# Redesigning a minibinder for a plasmid stabilization protein

The target was a plasmid stabilization protein from Campylobacterales.

Target sequence: MNIIFEPLFKQQLLNILDYIAKDKKSASIKFKNELQFKISQLKTHPNIYRKSLYFDDENIRDLIYDGYTIIYEIQINSVHILDIFKWQYK

Starting binder: SRREKLARLEVLSQRADELMAQINRAQALAARSSGRDAERLARQIFSLRKQYFSVRREYRRIKQQL

Predicted complex (target, then binder):
Amino acid sequence: MNIIFEPLFKQQLLNILDYIAKDKKSASIKFKNELQFKISQLKTHPNIYRKSLYFDDENIRDLIYDGYTIIYEIQINSVHILDIFKWQYK
Amino acid sequence: SRREKLARLEVLSQRADELMAQINRAQALAARSSGRDAERLARQIFSLRKQYFSVRREYRRIKQQL
Repeated sequence: MNIIFEPLFKQQLLNILDYIAKDKKSASIKFKNELQFKISQLKTHPNIYRKSLYFDDENIRDLIYDGYTIIYEIQINSVHILDIFKWQYK
Repeated sequence: SRREKLARLEVLSQRADELMAQINRAQALAARSSGRDAERLARQIFSLRKQYFSVRREYRRIKQQL
């Protein structure tokens, strides 16, 4: 099962890593590495997280890490990493 | 037909690019805003994200049919 990163996820992740790095570069590196590890586990355990709060679709799931929400979608042969954000306003 | 699907993918790709630009602009404005303006922008950004997801999901569904 392949992990495919959507353009929005890549852009938003870079923004978040830059934001964290302004405070402490090592914290940004740790965030990236730990997030990459958690995302890599979706190759073998794509159903490990709950159905997304944002979509009425059993194949769209929310991975929560360090207060951030990573939305991903399970396909037949791939997992698509759609977005990352920290929900602060509703 | 294949031609119709390819034309539809191009339209969806353009719409996705436009939505991403709108998200970026709204995020930049929200960073300089507070109170009611920041709250309104946060709701707008969430709506734009959902529109982006819908467009990208349709794009992938059609692409898989090729």

Nothing here was measured: all structures and effects on binding were computational predictions.

## 1. Positions 23 and 49

We began with two binder substitutions, isoleucine 23 to methionine and arginine 49 to proline. Ile23 rested on the target's Leu8, while Arg49 hydrogen-bonded to its Gln12 and formed a salt bridge with its Asp83.

Predicted binding was greatly reduced, and no reliable complex emerged. Proline probably disrupted the binder's second helix as well as removing arginine's contacts, although methionine may have contributed. The starting design remained the incumbent, our best so far.

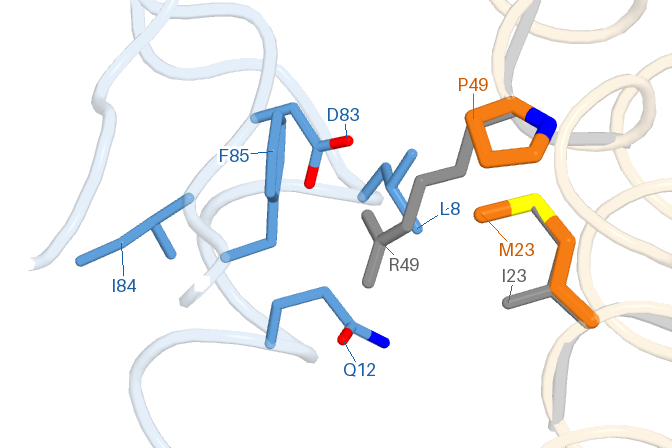
Arginine 49 to proline and isoleucine 23 to methionine near target Leu8, Gln12 and Asp83, with old side chains gray, new ones orange and target residues blue. Dashes in these pictures mark polar contacts in a single prediction; the text counts only contacts that most of the models share.

## 2. Positions 24 and 49

Next came asparagine 24 to glutamine and arginine 49 to asparagine. Asn24 had hydrogen-bonded to target Gln11, beside Arg49's partner Gln12.

This was a much poorer predicted binder, with no dependable placement on the target. A small polar residue at 49 plausibly offered too little to replace arginine's contacts, but the two substitutions could not be separated.

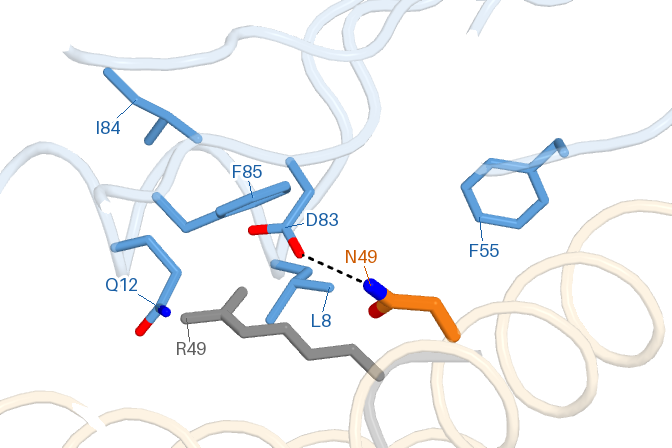
Arginine 49 to asparagine, with target Gln12, Asp83 and Phe85.

## 3. Positions 42 and 46

This variant paired alanine 42 to leucine with phenylalanine 46 to valine. Ala42 just grazed the target's Trp87, whereas Phe46 lay against both that ring and target Tyr54.

Computed binding went down. Leu42 now leaned on Trp87, but Val46 kept only Trp87 and lost Tyr54. Amid other small rearrangements, binder Arg49 lost its hydrogen bond to target Gln12. Valine seemed too short to span both aromatic rings.

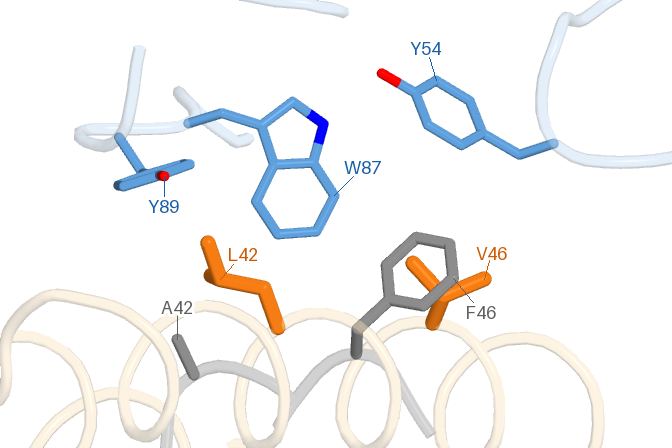
Phenylalanine 46 to valine and alanine 42 to leucine, beside target Tyr54, Trp87 and Tyr89.

## 4. Positions 42 and 49

Then came alanine 42 to threonine, at the edge of target Trp87, and arginine 49 to tyrosine, replacing the partner of target Gln12 and Asp83.

Predicted binding was improved, and this variant became the incumbent. Tyr49 settled against the target's Tyr54, Phe85 and Trp87, while Thr42 touched Trp87 and hydrogen-bonded to target Tyr89. The binder shifted: its Met20 left target Pro7, Leu8 and Gln11, and its Gln27 and Ala30 reached Tyr89. Fuller coverage of the aromatic patch probably outweighed the lost contacts, with either substitution potentially contributing.

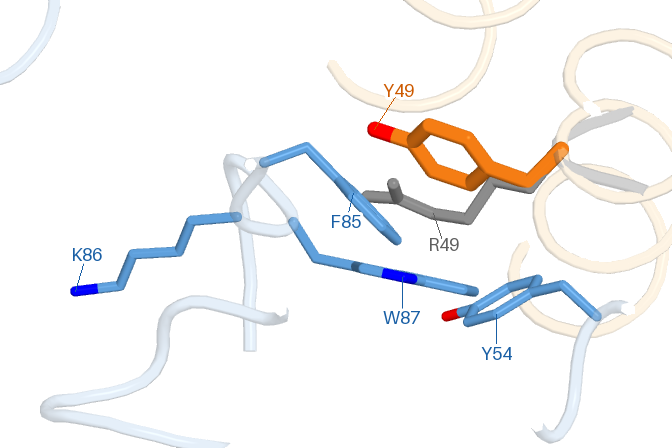
Arginine 49 to tyrosine, among target Tyr54, Phe85 and Trp87.

## 5. Positions 46 and 54

The new incumbent received phenylalanine 46 to histidine and serine 54 to alanine. Phe46 had contacted the target's Leu53, Tyr54 and Trp87; Ser54 had no consistent partner.

Computed binding fell sharply, leaving no trustworthy arrangement to inspect. Histidine was the likelier cause, since its smaller, more polar ring would suit that hydrophobic surface less well.

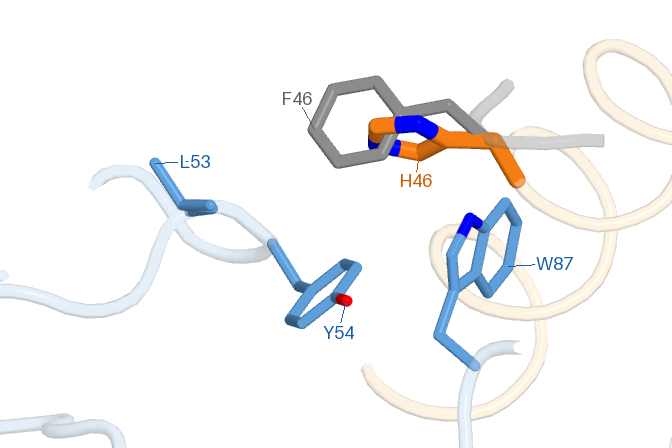
Phenylalanine 46 to histidine, with target Leu53, Tyr54 and Trp87.

## 6. Positions 42 and 46

Phenylalanine 46 to histidine returned, this time with threonine 42 to glutamate. Both old residues touched target Trp87, and Thr42 also hydrogen-bonded to target Tyr89.

The result was again a far poorer predicted binder, with an uncertain binding geometry. Two losses sharing His46 strengthened the suspicion against it, though it was never tested alone.

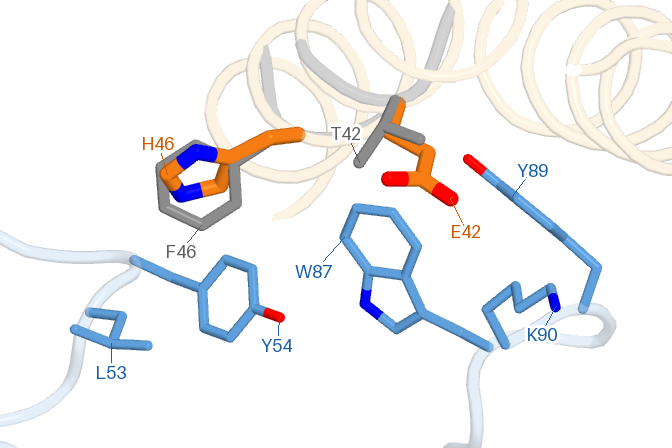
Phenylalanine 46 to histidine and threonine 42 to glutamate, near target Tyr54, Trp87 and Tyr89.

## 7. Positions 43 and 53

Here the substitutions were arginine 43 to aspartate and phenylalanine 53 to leucine. Arg43 had no persistent contact in the incumbent, while Phe53 sat among the target's Tyr54, Phe55, Ile71, Asp83 and Phe85.

Computed binding went up, and both were carried forward. Binder Leu53 kept the same neighbors, so those contacts did not require a ring. Asp43 hydrogen-bonded to target Tyr89, which now lay against binder Thr42 and Phe46 instead of Gln27 and Ala30. Reversing the charge near target Lys90 may also have helped, though neither substitution could claim sole credit.

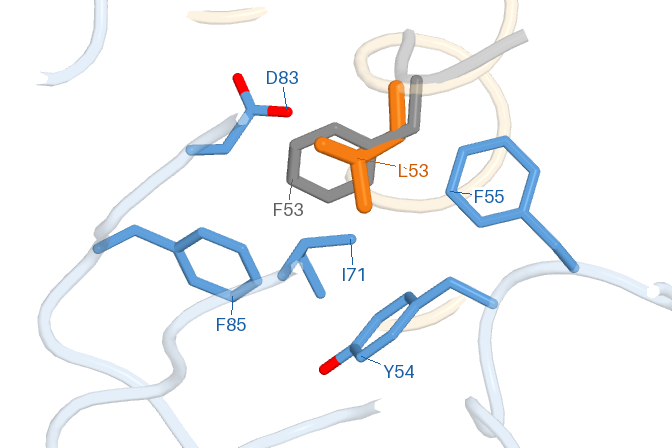
Phenylalanine 53 to leucine, among target Tyr54, Phe55, Ile71 and Phe85.

## 8. Positions 43 and 57

We moved on to aspartate 43 to isoleucine and arginine 57 to valine. Asp43 held the hydrogen bond to target Tyr89; Arg57 lay along target Phe55 and paired with target Asp57.

Predicted binding was severely reduced, and the binder could not be placed reliably. Neither new side chain could make those polar interactions, and their branching near the backbone may have suited the helix poorly.

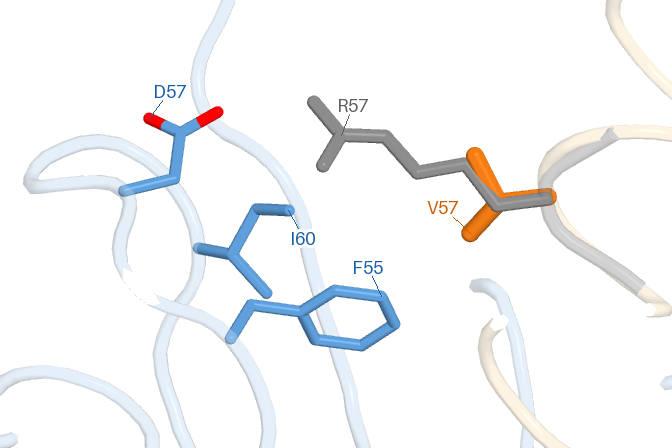
Arginine 57 to valine, near target Phe55, Asp57 and Ile60.

## 9. Positions 49 and 56

This variant combined tyrosine 49 to phenylalanine with arginine 56 to lysine. Tyr49 occupied the aromatic patch, while Arg56 touched target Leu8 and formed a salt bridge with target Asp83.

It was a poorer predicted binder. Yet Phe49 kept the same aromatic neighbors, and Lys56 retained both Leu8 and the salt bridge. The contacts did not explain the loss.

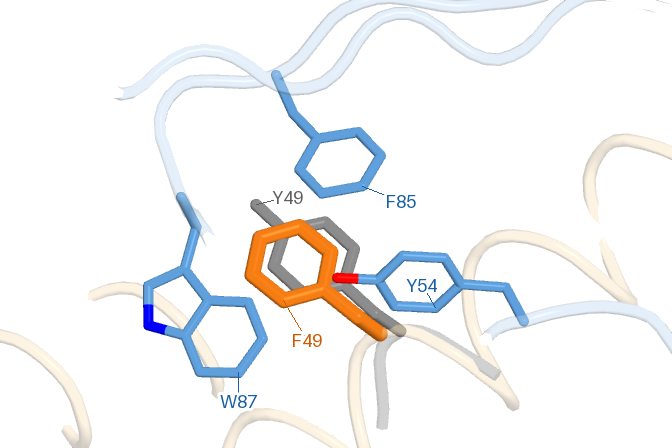
Tyrosine 49 to phenylalanine, with target Tyr54, Phe85 and Trp87.

## 10. Positions 50 and 57

Next were lysine 50 to isoleucine and arginine 57 to histidine. Lys50 had rested on the target's Tyr54, and Arg57 had engaged its Phe55 and Asp57.

Computed binding dropped steeply, with no convincing complex. Long, flexible side chains can lie across aromatic rings while keeping their charges exposed, and the shorter replacements perhaps lacked that reach.

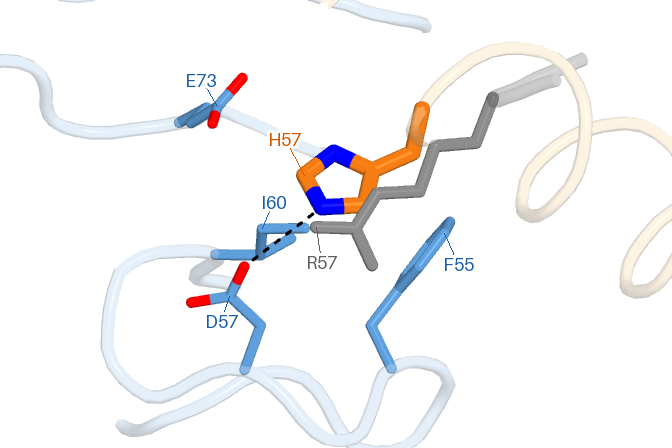
Arginine 57 to histidine, beside target Phe55, Asp57 and Glu73.

## 11. Positions 27 and 42

Glutamine 27 to lysine arrived with threonine 42 to glutamate. Both old residues contacted target Trp87, and Thr42 also met target Tyr89.

This was a better predicted binder and took over as incumbent. Lys27 stayed against Trp87 and added a hydrogen bond to the backbone of target Lys86, whereas Glu42 only brushed Trp87 and Tyr89. Binder Arg56 gained packing against target Asp83, and binder Arg57 lost its salt bridge. The new hydrogen bond may have helped, but its effect was not isolated. Glutamate's acceptability here pointed further toward histidine as the problem in variant 6.

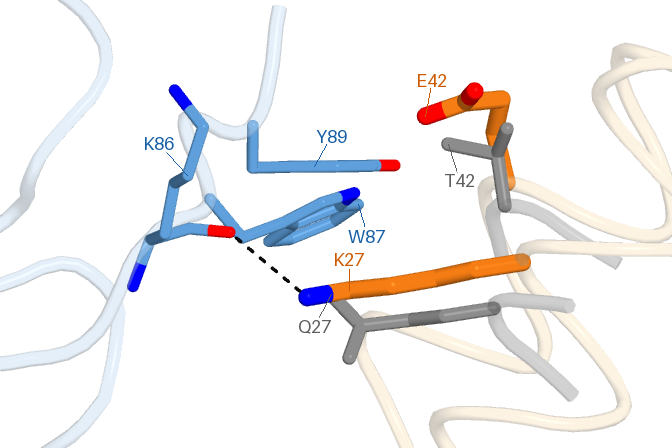
Glutamine 27 to lysine and threonine 42 to glutamate, with target Lys86, Trp87 and Tyr89.

## 12. Positions 42 and 46

Then came glutamate 42 to serine and phenylalanine 46 to asparagine. Glu42 was peripheral, while Phe46 touched the target's Leu53, Tyr54, Trp87 and Tyr89.

Predicted binding was greatly reduced, and no clear binding mode remained. Losing the large hydrophobic ring was the likeliest reason, consistent with the valine and histidine results.

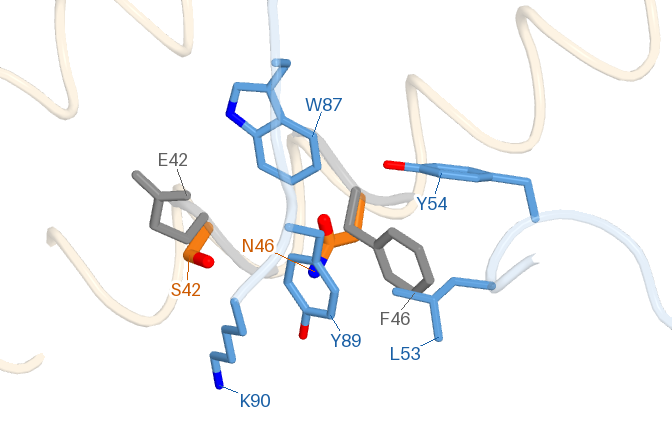
Phenylalanine 46 to asparagine and glutamate 42 to serine, near target Tyr54, Trp87 and Tyr89.

## 13. Positions 42 and 53

This variant carried glutamate 42 to proline and leucine 53 to methionine. Glu42 skimmed target Trp87 and Tyr89, while binder Leu53 nestled in the site around target Phe55, Ile71 and Phe85.

Computed binding went far down. The binder docked differently, with Met53 touching only target Leu82 and Pro42 making no lasting contact. Proline may have distorted the helix, so this was no clean test of methionine.

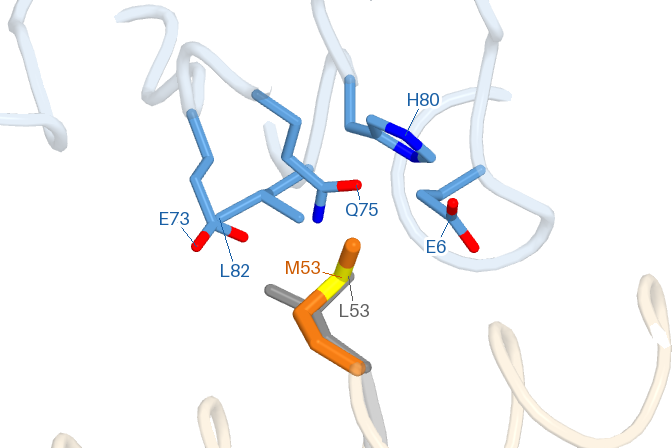
Leucine 53 to methionine, with target Glu6, His80 and Leu82.

## 14. Positions 43 and 56

We next saw aspartate 43 to glutamate and arginine 56 to lysine. Asp43 hydrogen-bonded to the target's Tyr89 and by now formed a salt bridge with its Lys90; Arg56 engaged its Leu8 and Asp83.

Although both charges were preserved, this was a much poorer predicted binder, without a credible docking position. Side-chain length and shape apparently mattered too. Lys56 had kept its contacts in variant 9, which cast some suspicion on Glu43 or on the combination.

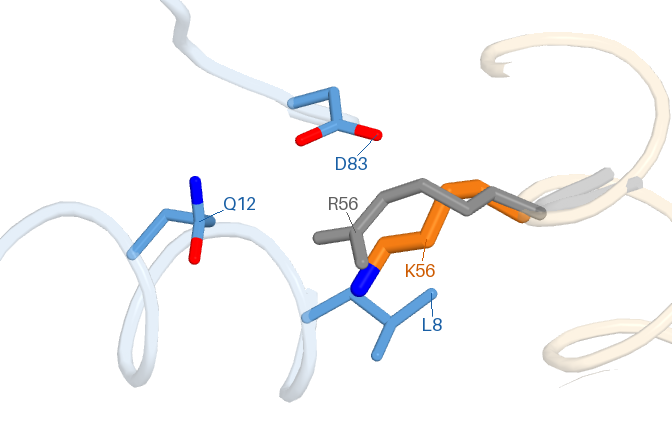
Arginine 56 to lysine, near target Leu8, Gln12 and Asp83.

## 15. Positions 46 and 56

Here phenylalanine 46 to asparagine accompanied arginine 56 to tryptophan. Phe46 had spanned target Tyr54 and Trp87, and Arg56 had paired with target Asp83.

Predicted binding was sharply reduced, and the interface was too uncertain to read. The variant probably suffered from giving up aromatic packing and a salt bridge together.

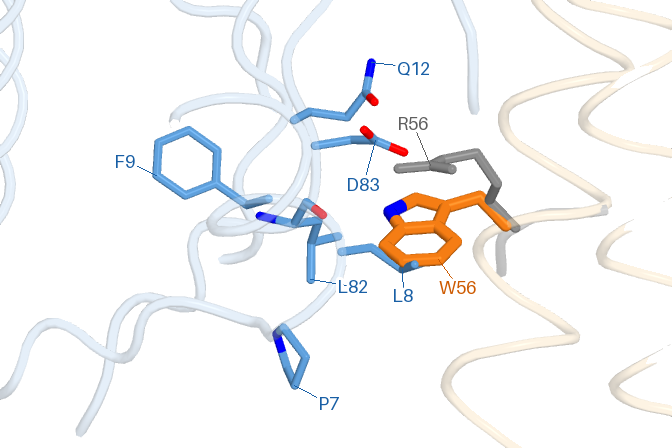
Arginine 56 to tryptophan, beside target Leu8, Leu82 and Asp83.

## 16. Positions 27 and 49

The next pair was lysine 27 to glutamine and tyrosine 49 to phenylalanine. Lys27 touched the target's Trp87 and Lys86 backbone, while Tyr49 met its Tyr54, Phe85 and Trp87.

Computed binding went down, although both replacements kept those contacts, including the backbone hydrogen bond. Binder Arg57 regained its salt bridge, and Arg56 lost some packing on target Asp83. These changes offered no clear explanation, but a second decline with Phe49 suggested that tyrosine's hydroxyl mattered.

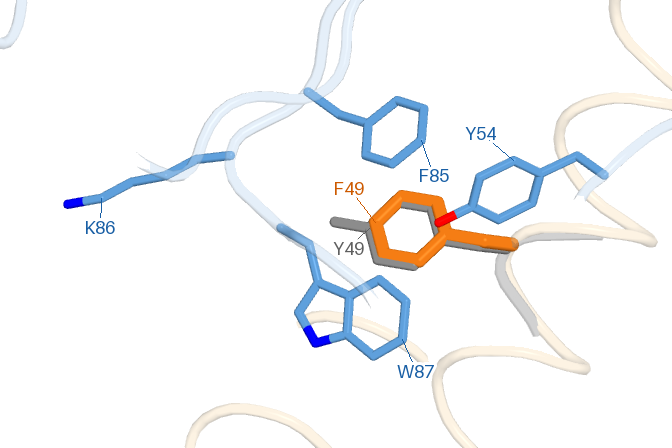
Tyrosine 49 to phenylalanine, among target Tyr54, Phe85, Lys86 and Trp87.

## 17. Positions 50 and 57

This variant joined lysine 50 to isoleucine with arginine 57 to proline. The old residues lay against target Tyr54 and Phe55, respectively.

It was a far poorer predicted binder, with no well-defined complex. Proline probably disturbed the helix, although Ile50 had now appeared in two large losses and could have shared the blame.

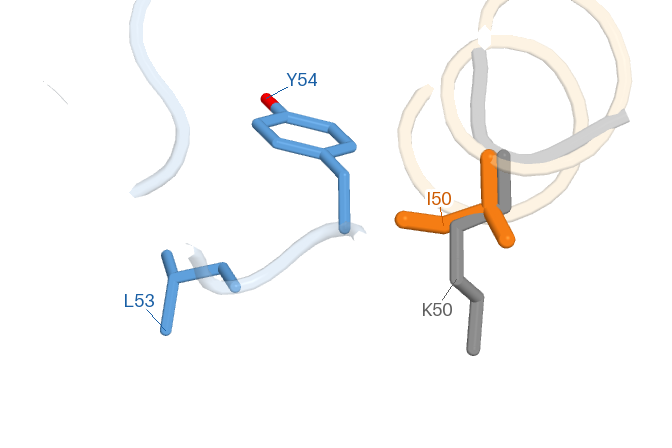
Lysine 50 to isoleucine, near target Leu53 and Tyr54.

## 18. Positions 50 and 53

Then came lysine 50 to methionine and leucine 53 to isoleucine. Both old residues touched the target's Tyr54, and the leucine also met its Phe55, Ile71, Asp83 and Phe85.

Computed binding fell heavily, and the binder shifted. Met50 reached target Tyr54, Phe55 and Ile71, while Ile53 met target Leu8, Phe55, Leu82 and Asp83. Despite gains elsewhere, binder Lys27 lost its contacts and Asp43 lost its hydrogen bond. The new hydrophobic packing may have drawn the binder away from more useful interactions.

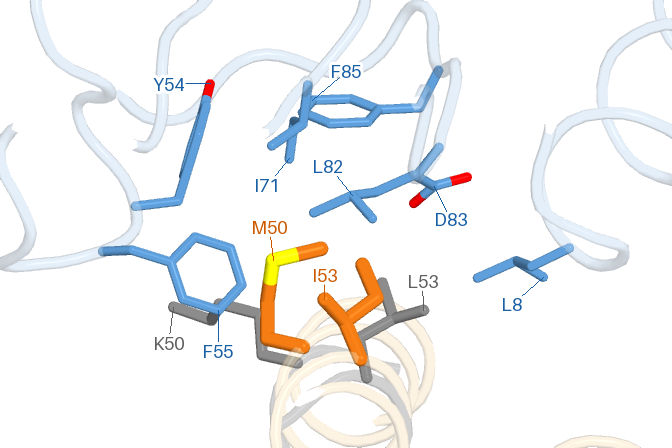
Leucine 53 to isoleucine and lysine 50 to methionine, with target Leu8, Tyr54, Phe55 and Ile71.

## What the predictions favored

Variant 11 was the best overall, a far better predicted binder than the start. It had accumulated Lys27, Glu42, Asp43, Tyr49 and Leu53.

Final binder: SRREKLARLEVLSQRADELMAQINRAKALAARSSGRDAERLEDQIFSLYKQYLSVRREYRRIKQQL

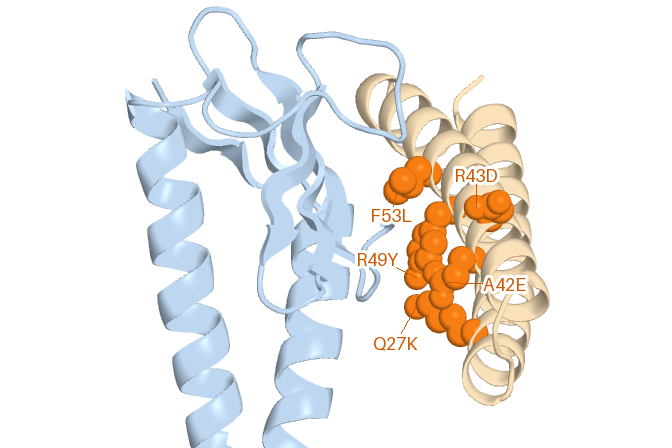
The final complex, with the target pale blue, the binder pale orange and side chains differing from the start as orange spheres.

Because substitutions always came in pairs, preferences at single positions remained inferences. Above all, the predictions favored a helix covering the target's aromatic surface: phenylalanine at binder position 46 across target Tyr54 and Trp87, tyrosine at 49 against those rings and Phe85, and leucine at 53 beside target Phe55 and Ile71.

Around that core, they favored charged binder residues of suitable length: aspartate at 43 for target Tyr89 and Lys90, arginines at 56 and 60 for target Asp83 and Leu8, and lysine at 27 for target Trp87 and the Lys86 backbone. The binder's long Lys50 and Arg57 covered target Tyr54 and Phe55, while position 42 accepted threonine or glutamate.

The predictions argued against prolines in the second helix, smaller or polar residues at 46, shorter ones at 57, and extra hydrophobic contact bought at the expense of the polar rim. Even substitutions that kept a charge or an aromatic ring accompanied poorer predicted binding.